Client: The target is a PilZ domain-containing protein from Pseudomonadaceae. Its site combines a methionine-rich stretch with nearby strands and loops.

Target: MSFHDQQYSEKRDFMRMTMDTSARLSTGDLELDVVCRDLSNQGALVISQQPVTEGATVGLTISSPTPGLQGLQAKGDVVRCEPEDNGQFSIGLRFDSLS

Starting minibinder, 83 residues: SRTILARVKFTLKGVNIDPLLYKEGKEVKVDVTAQLVADPSKVASKRITIKAREFDPNGEPNMRLLRRVIQILIGILIAKLKQ

Consultant: Every structure and outcome here is computed rather than measured. The binder lays a strand along target R16 and T18, and its helix against target M17, N41 and the loop around L69. Residues are the binder's unless marked as the target's.

Client: Does Q71->E make this binder stickier to the target?

Consultant: No, it is predicted to be about equally sticky. Either side chain at this helix position rests against target L69. The starting design remains our baseline.

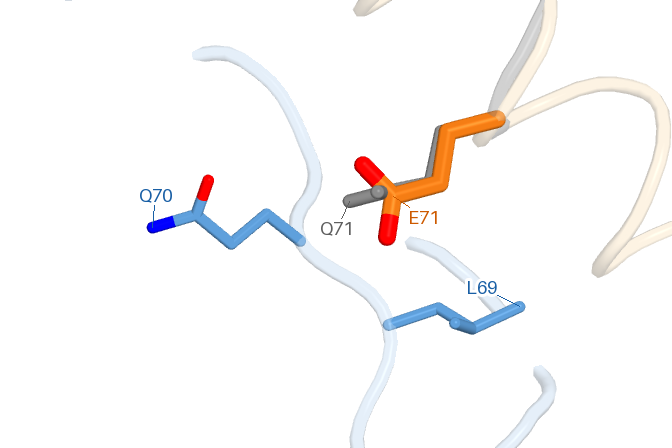
Q71->E near target L69 and Q70, with the old side chain gray, the new orange and target residues blue. These views use one predicted model apiece and draw its polar contacts as dashes; the description keeps to bonds found in a majority of the models.

Client: Is the G59->H variant a stronger or weaker binder than the baseline?

Consultant: Stronger, by prediction. The loop glycine has no steady contact, whereas histidine grazes target D13, and A52 now meets target M15. Histidine plausibly suits that acidic neighbor. This becomes the baseline.

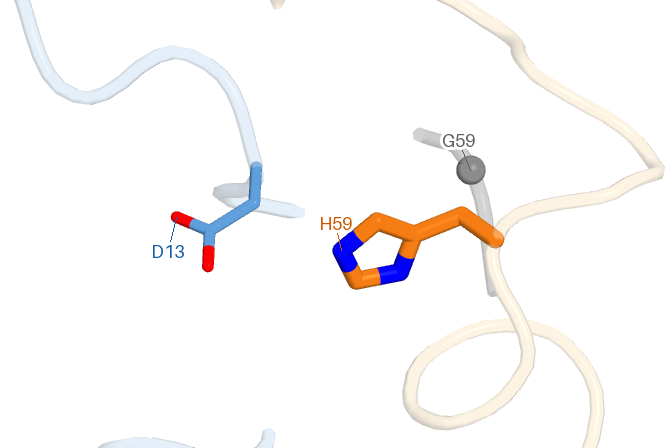
G59->H beside target D13.

Client: Should the K51->P variant bind worse than the baseline?

Consultant: Yes, it is expected to bind far worse. Although this strand lysine sits near a like charge, its backbone hydrogen-bonds to that of target R16. Proline, which has no amide hydrogen, loses that bond, and R53 loses its backbone bond to target F14.

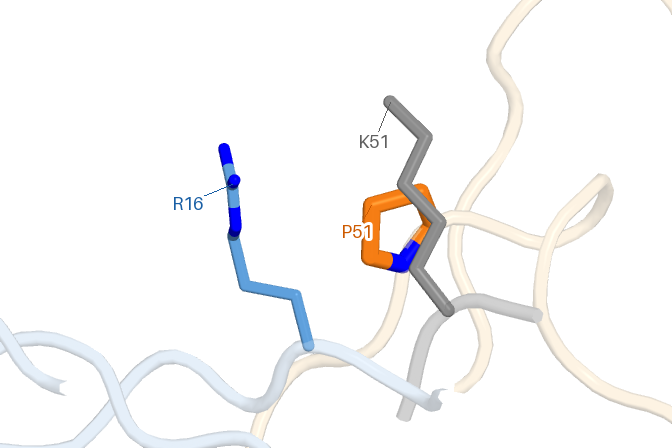
K51->P beside target R16.

Client: Assume N62->L is introduced. Is binding predicted to drop?

Consultant: Yes, predicted to drop. Leucine at this helix position lies against target D13 and M15, but cannot replace asparagine's hydrogen bond to target N41. P61 loses its bond there too, suggesting that this polar attachment matters.

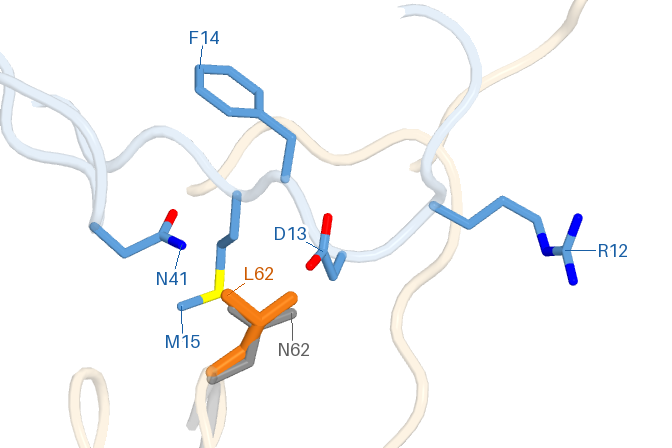
N62->L with target D13, M15 and N41.

Client: Does R53->M + L66->K + R68->V make the binder stickier?

Consultant: No, far less sticky in the prediction, with no reliable placement on the target. Beforehand, loop residue R53 bonds to target F14, while on the helix L66 skims target M15 and M17, and R68 bonds to target G71 and S99. No single substitution can be blamed.

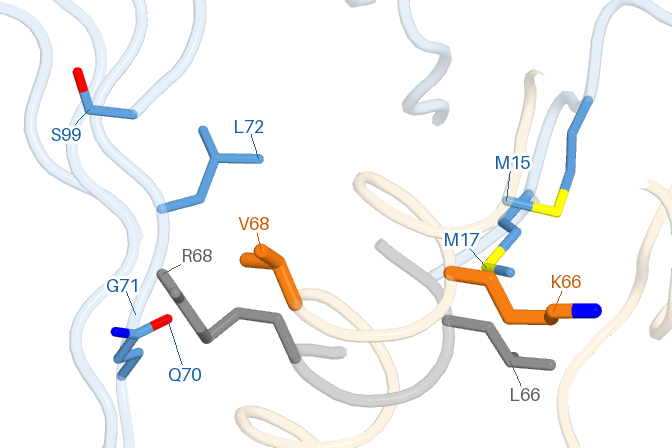
R68->V + L66->K with target M15, M17, G71 and S99.

Client: Is the L73->F variant stronger or weaker?

Consultant: Stronger, as modelled. The helix leucine brushes target T21, and the larger ring also reaches target M19, though lightly. K46 gains a hydrogen bond to the backbone of target D20, so the benefit may be partly indirect. The baseline now carries H59 and F73.

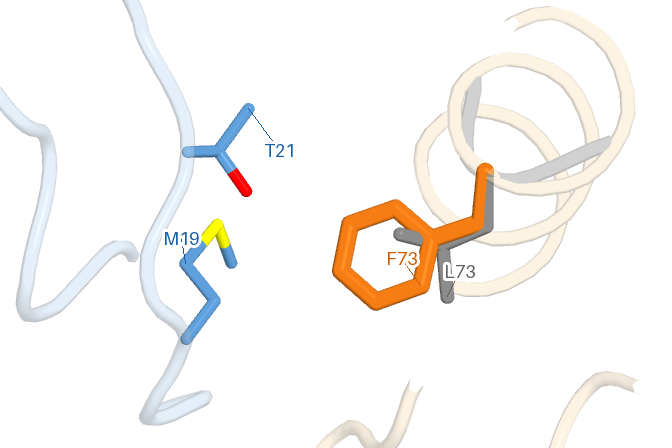
L73->F near target M19 and T21.

Client: Should we expect T49->Q + L65->S + R68->N to bind worse?

Consultant: Yes, predicted binding is far worse, and no dependable complex emerges. In the baseline, strand residue T49 pairs with target T18, L65 nestles among target M17, L39, L72 and L98, and R68 bonds to target G71. Serine probably suits that greasy pocket poorly, but its effect is not isolated.

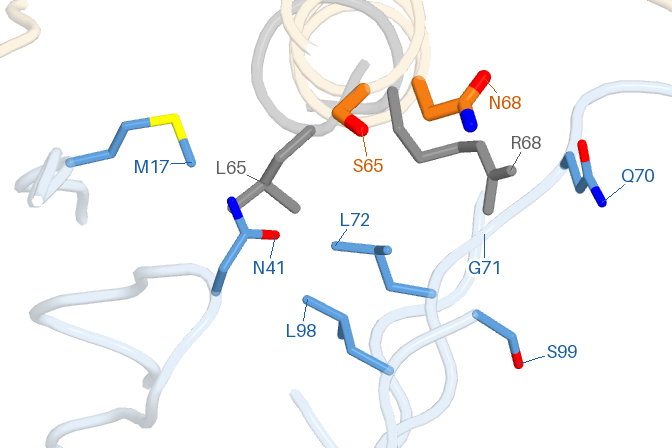
L65->S + R68->N laid onto the earlier pose, with target M17, G71, L72 and L98.

Client: With K13->Y, is binding predicted to drop?

Consultant: Yes, predicted to drop sharply. Neither residue at this loop position steadily touches the target. L65 and I72 both lose target L72, but local contacts do not explain the fall.

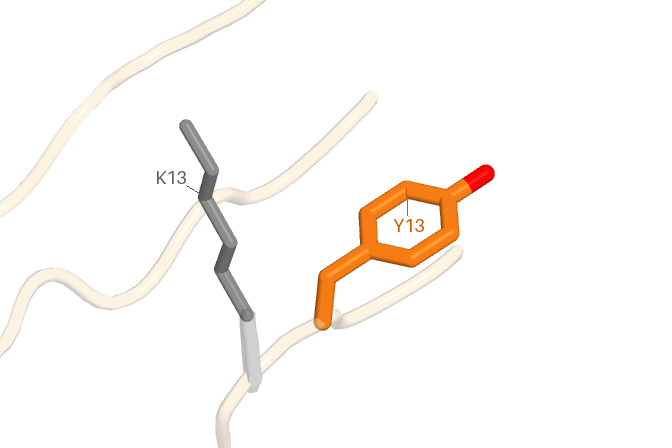
K13->Y, with the old binder laid onto the new pose and no target residue close enough to draw.

Client: Does L66->F make it stickier?

Consultant: No, it is computed to be less sticky. The ring presses on target M17, which leucine only skims, but R53 and E54 lose target R12, and L65 loses target L72. Extra bulk may unsettle the surrounding fit.

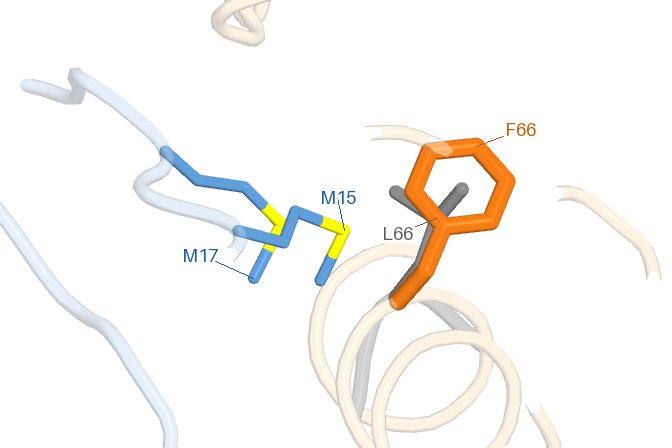
L66->F near target M15 and M17.

Client: Is K46->H + E54->F + F73->Y stronger or weaker than the baseline?

Consultant: Weaker, by prediction. Tyrosine settles against target M19 and T21 and bonds to target D20, but strand position 46 loses its own bond to that backbone. Loop position 54 still meets target R12. Their separate effects are unknown.

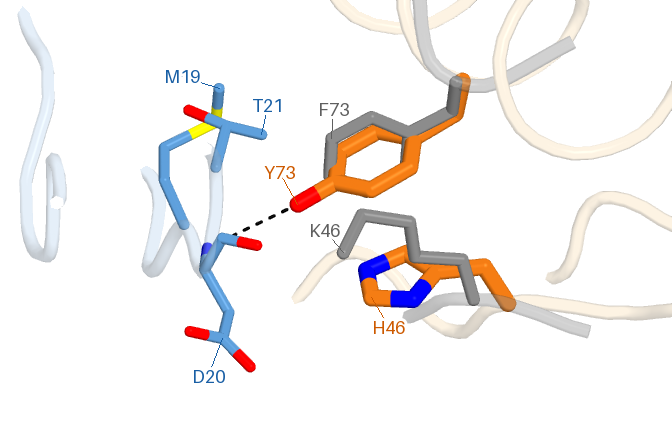
F73->Y + K46->H with target M19, D20 and T21.

Client: Should the F55->W variant bind worse?

Consultant: Yes, worse as modelled. Either ring in this loop only grazes target M15, while K46 and N62 lose their bonds to the backbone of target D20 and D13, respectively. The cost may therefore be indirect.

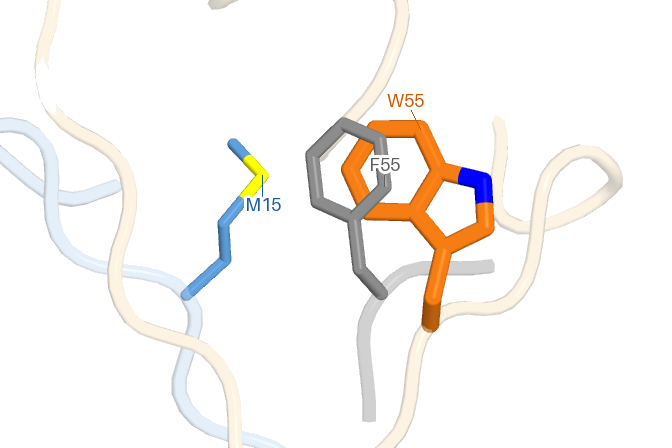
F55->W beside target M15.

Client: Suppose K46->R + N62->Y + L66->Y goes in. Is binding predicted to drop?

Consultant: Yes, predicted to drop steeply. Arginine keeps the bond to target D20, and Y66 still only skims the methionines. Position 62 trades bonds to target D13 and N41 for one to target R12. This echoes N62->L, though any of these substitutions could contribute.

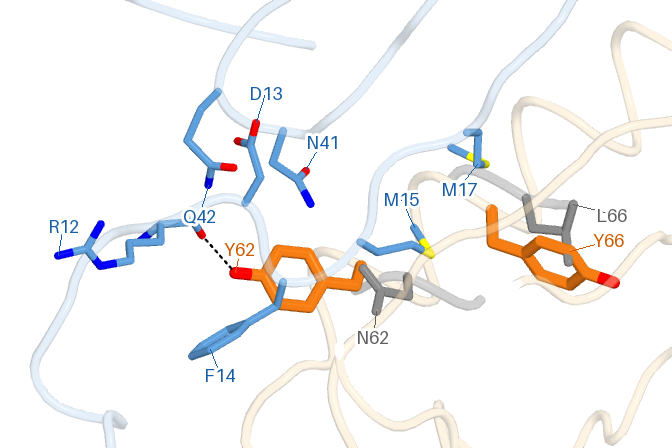
N62->Y + L66->Y with target R12, D13, M15, M17 and N41.

Client: Does P61->E make the binder stickier?

Consultant: No, less sticky in the prediction. The backbone bond to target N41 survives, but R53 and E54 lose target R12. Proline's rigidity at the helix start may help position the preceding loop.

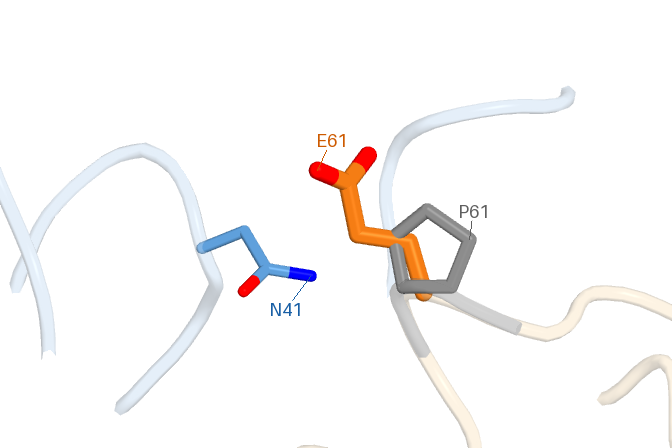
P61->E beside target N41.

Client: Is the I50->K variant stronger or weaker?

Consultant: Far weaker, as computed. The strand isoleucine lies against target M15 and M17, whereas lysine makes only glancing contact with target R16 and M17. A positive charge probably fits badly between methionines and an arginine.

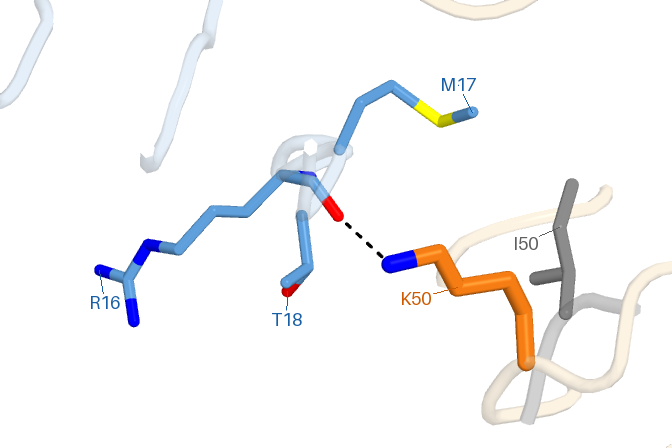
I50->K, with the old binder laid onto the new pose, near target R16, M17 and T18.

Client: Should K13->Y + K51->P + Q71->E bind worse than the baseline?

Consultant: No, it is expected to bind better. Y13 now reaches target T66 and bonds to the backbone of target P67. E71 keeps target L69 and adds a bond to the backbone of target Q70, while L12 also meets target L69. P51 still gives up the bond to target R16, but E54 bonds there and moves onto target F14 and M15. Singly, these substitutions are neutral or very damaging, so they appear to depend on context, perhaps through a shifted fit. All three join the baseline.

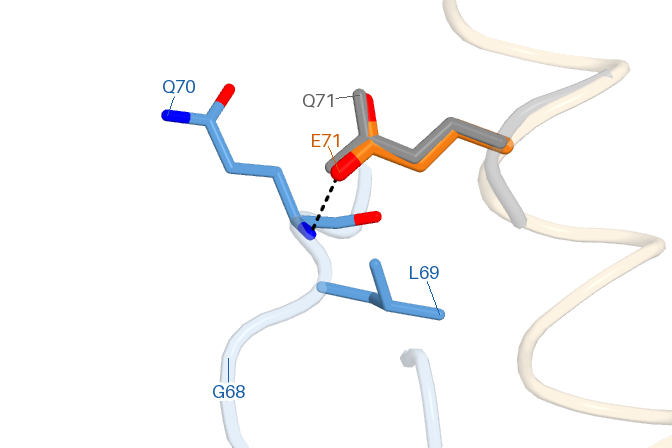
Q71->E with target G68, L69 and Q70.

Client: Assume L12->V + E54->D + I72->Y is introduced. Is binding predicted to drop?

Consultant: Yes, predicted to drop greatly. The shorter strand valine loses target L69, and aspartate keeps only target M15. On the helix, tyrosine gains a bond to target T21 but leaves target G71 and L72, while R68 and E71 lose their bonds to target Q70. Together they seem to loosen the hold on that loop.

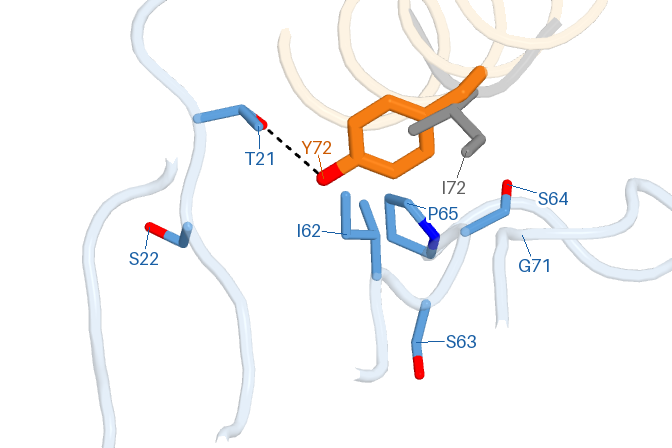
I72->Y with target T21, I62, S63, S64 and G71.

Client: Does R68->K make it stickier?

Consultant: No, about equally sticky as modelled. Arginine's hydrogen bonds to target Q70 and G71 give way to lysine's contacts with target L72 and S99, apparently an even trade. The baseline keeps arginine.

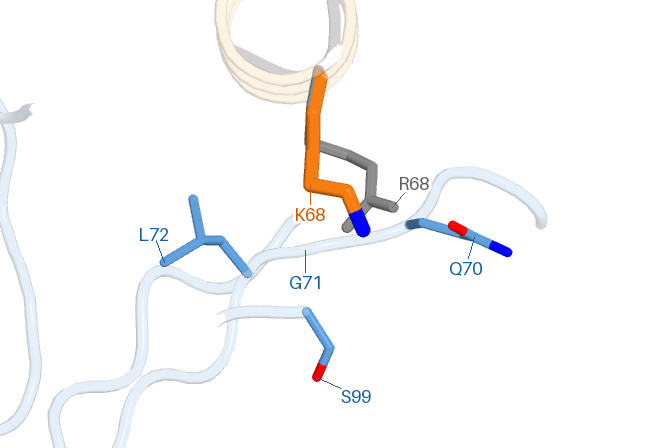
R68->K with target Q70, G71, L72 and S99.

Client: Which design is best overall?

Consultant: The one carrying K13->Y + K51->P + G59->H + Q71->E + L73->F, predicted to bind far better than the start, with a confidently modelled interface.

Its sequence: SRTILARVKFTLYGVNIDPLLYKEGKEVKVDVTAQLVADPSKVASKRITIPAREFDPNHEPNMRLLRRVIEIFIGILIAKLKQ

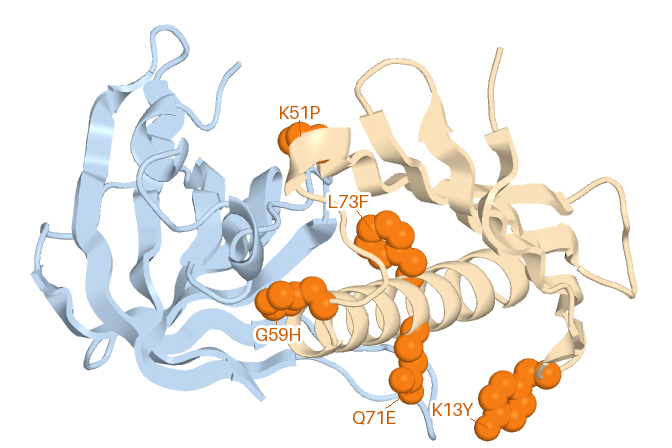
The final complex, with the target pale blue, the binder pale orange and side chains that differ from the start as orange spheres.

Client: What does this target want from a binder?

Consultant: The predictions favor a hydrophobic core, with I50, L65 and V69 around target M17, I72 against target I62 and L72, and phenylalanine at 73 beside target T21. Around it they favor hydrogen bonds: T49's backbone to target T18, K46 to target D20, H59 to target D13 and a compact polar N62 to target N41. Position 68 accepts arginine or lysine. Y13 and E71 engage the target's T66 to Q70 loop, but are favored only as a set with P51.

They argue against a charge at 50, a bulkier ring at 55, an aromatic at 66, replacing P61 with glutamate, giving up asparagine at 62, and introducing Y13 or P51 alone.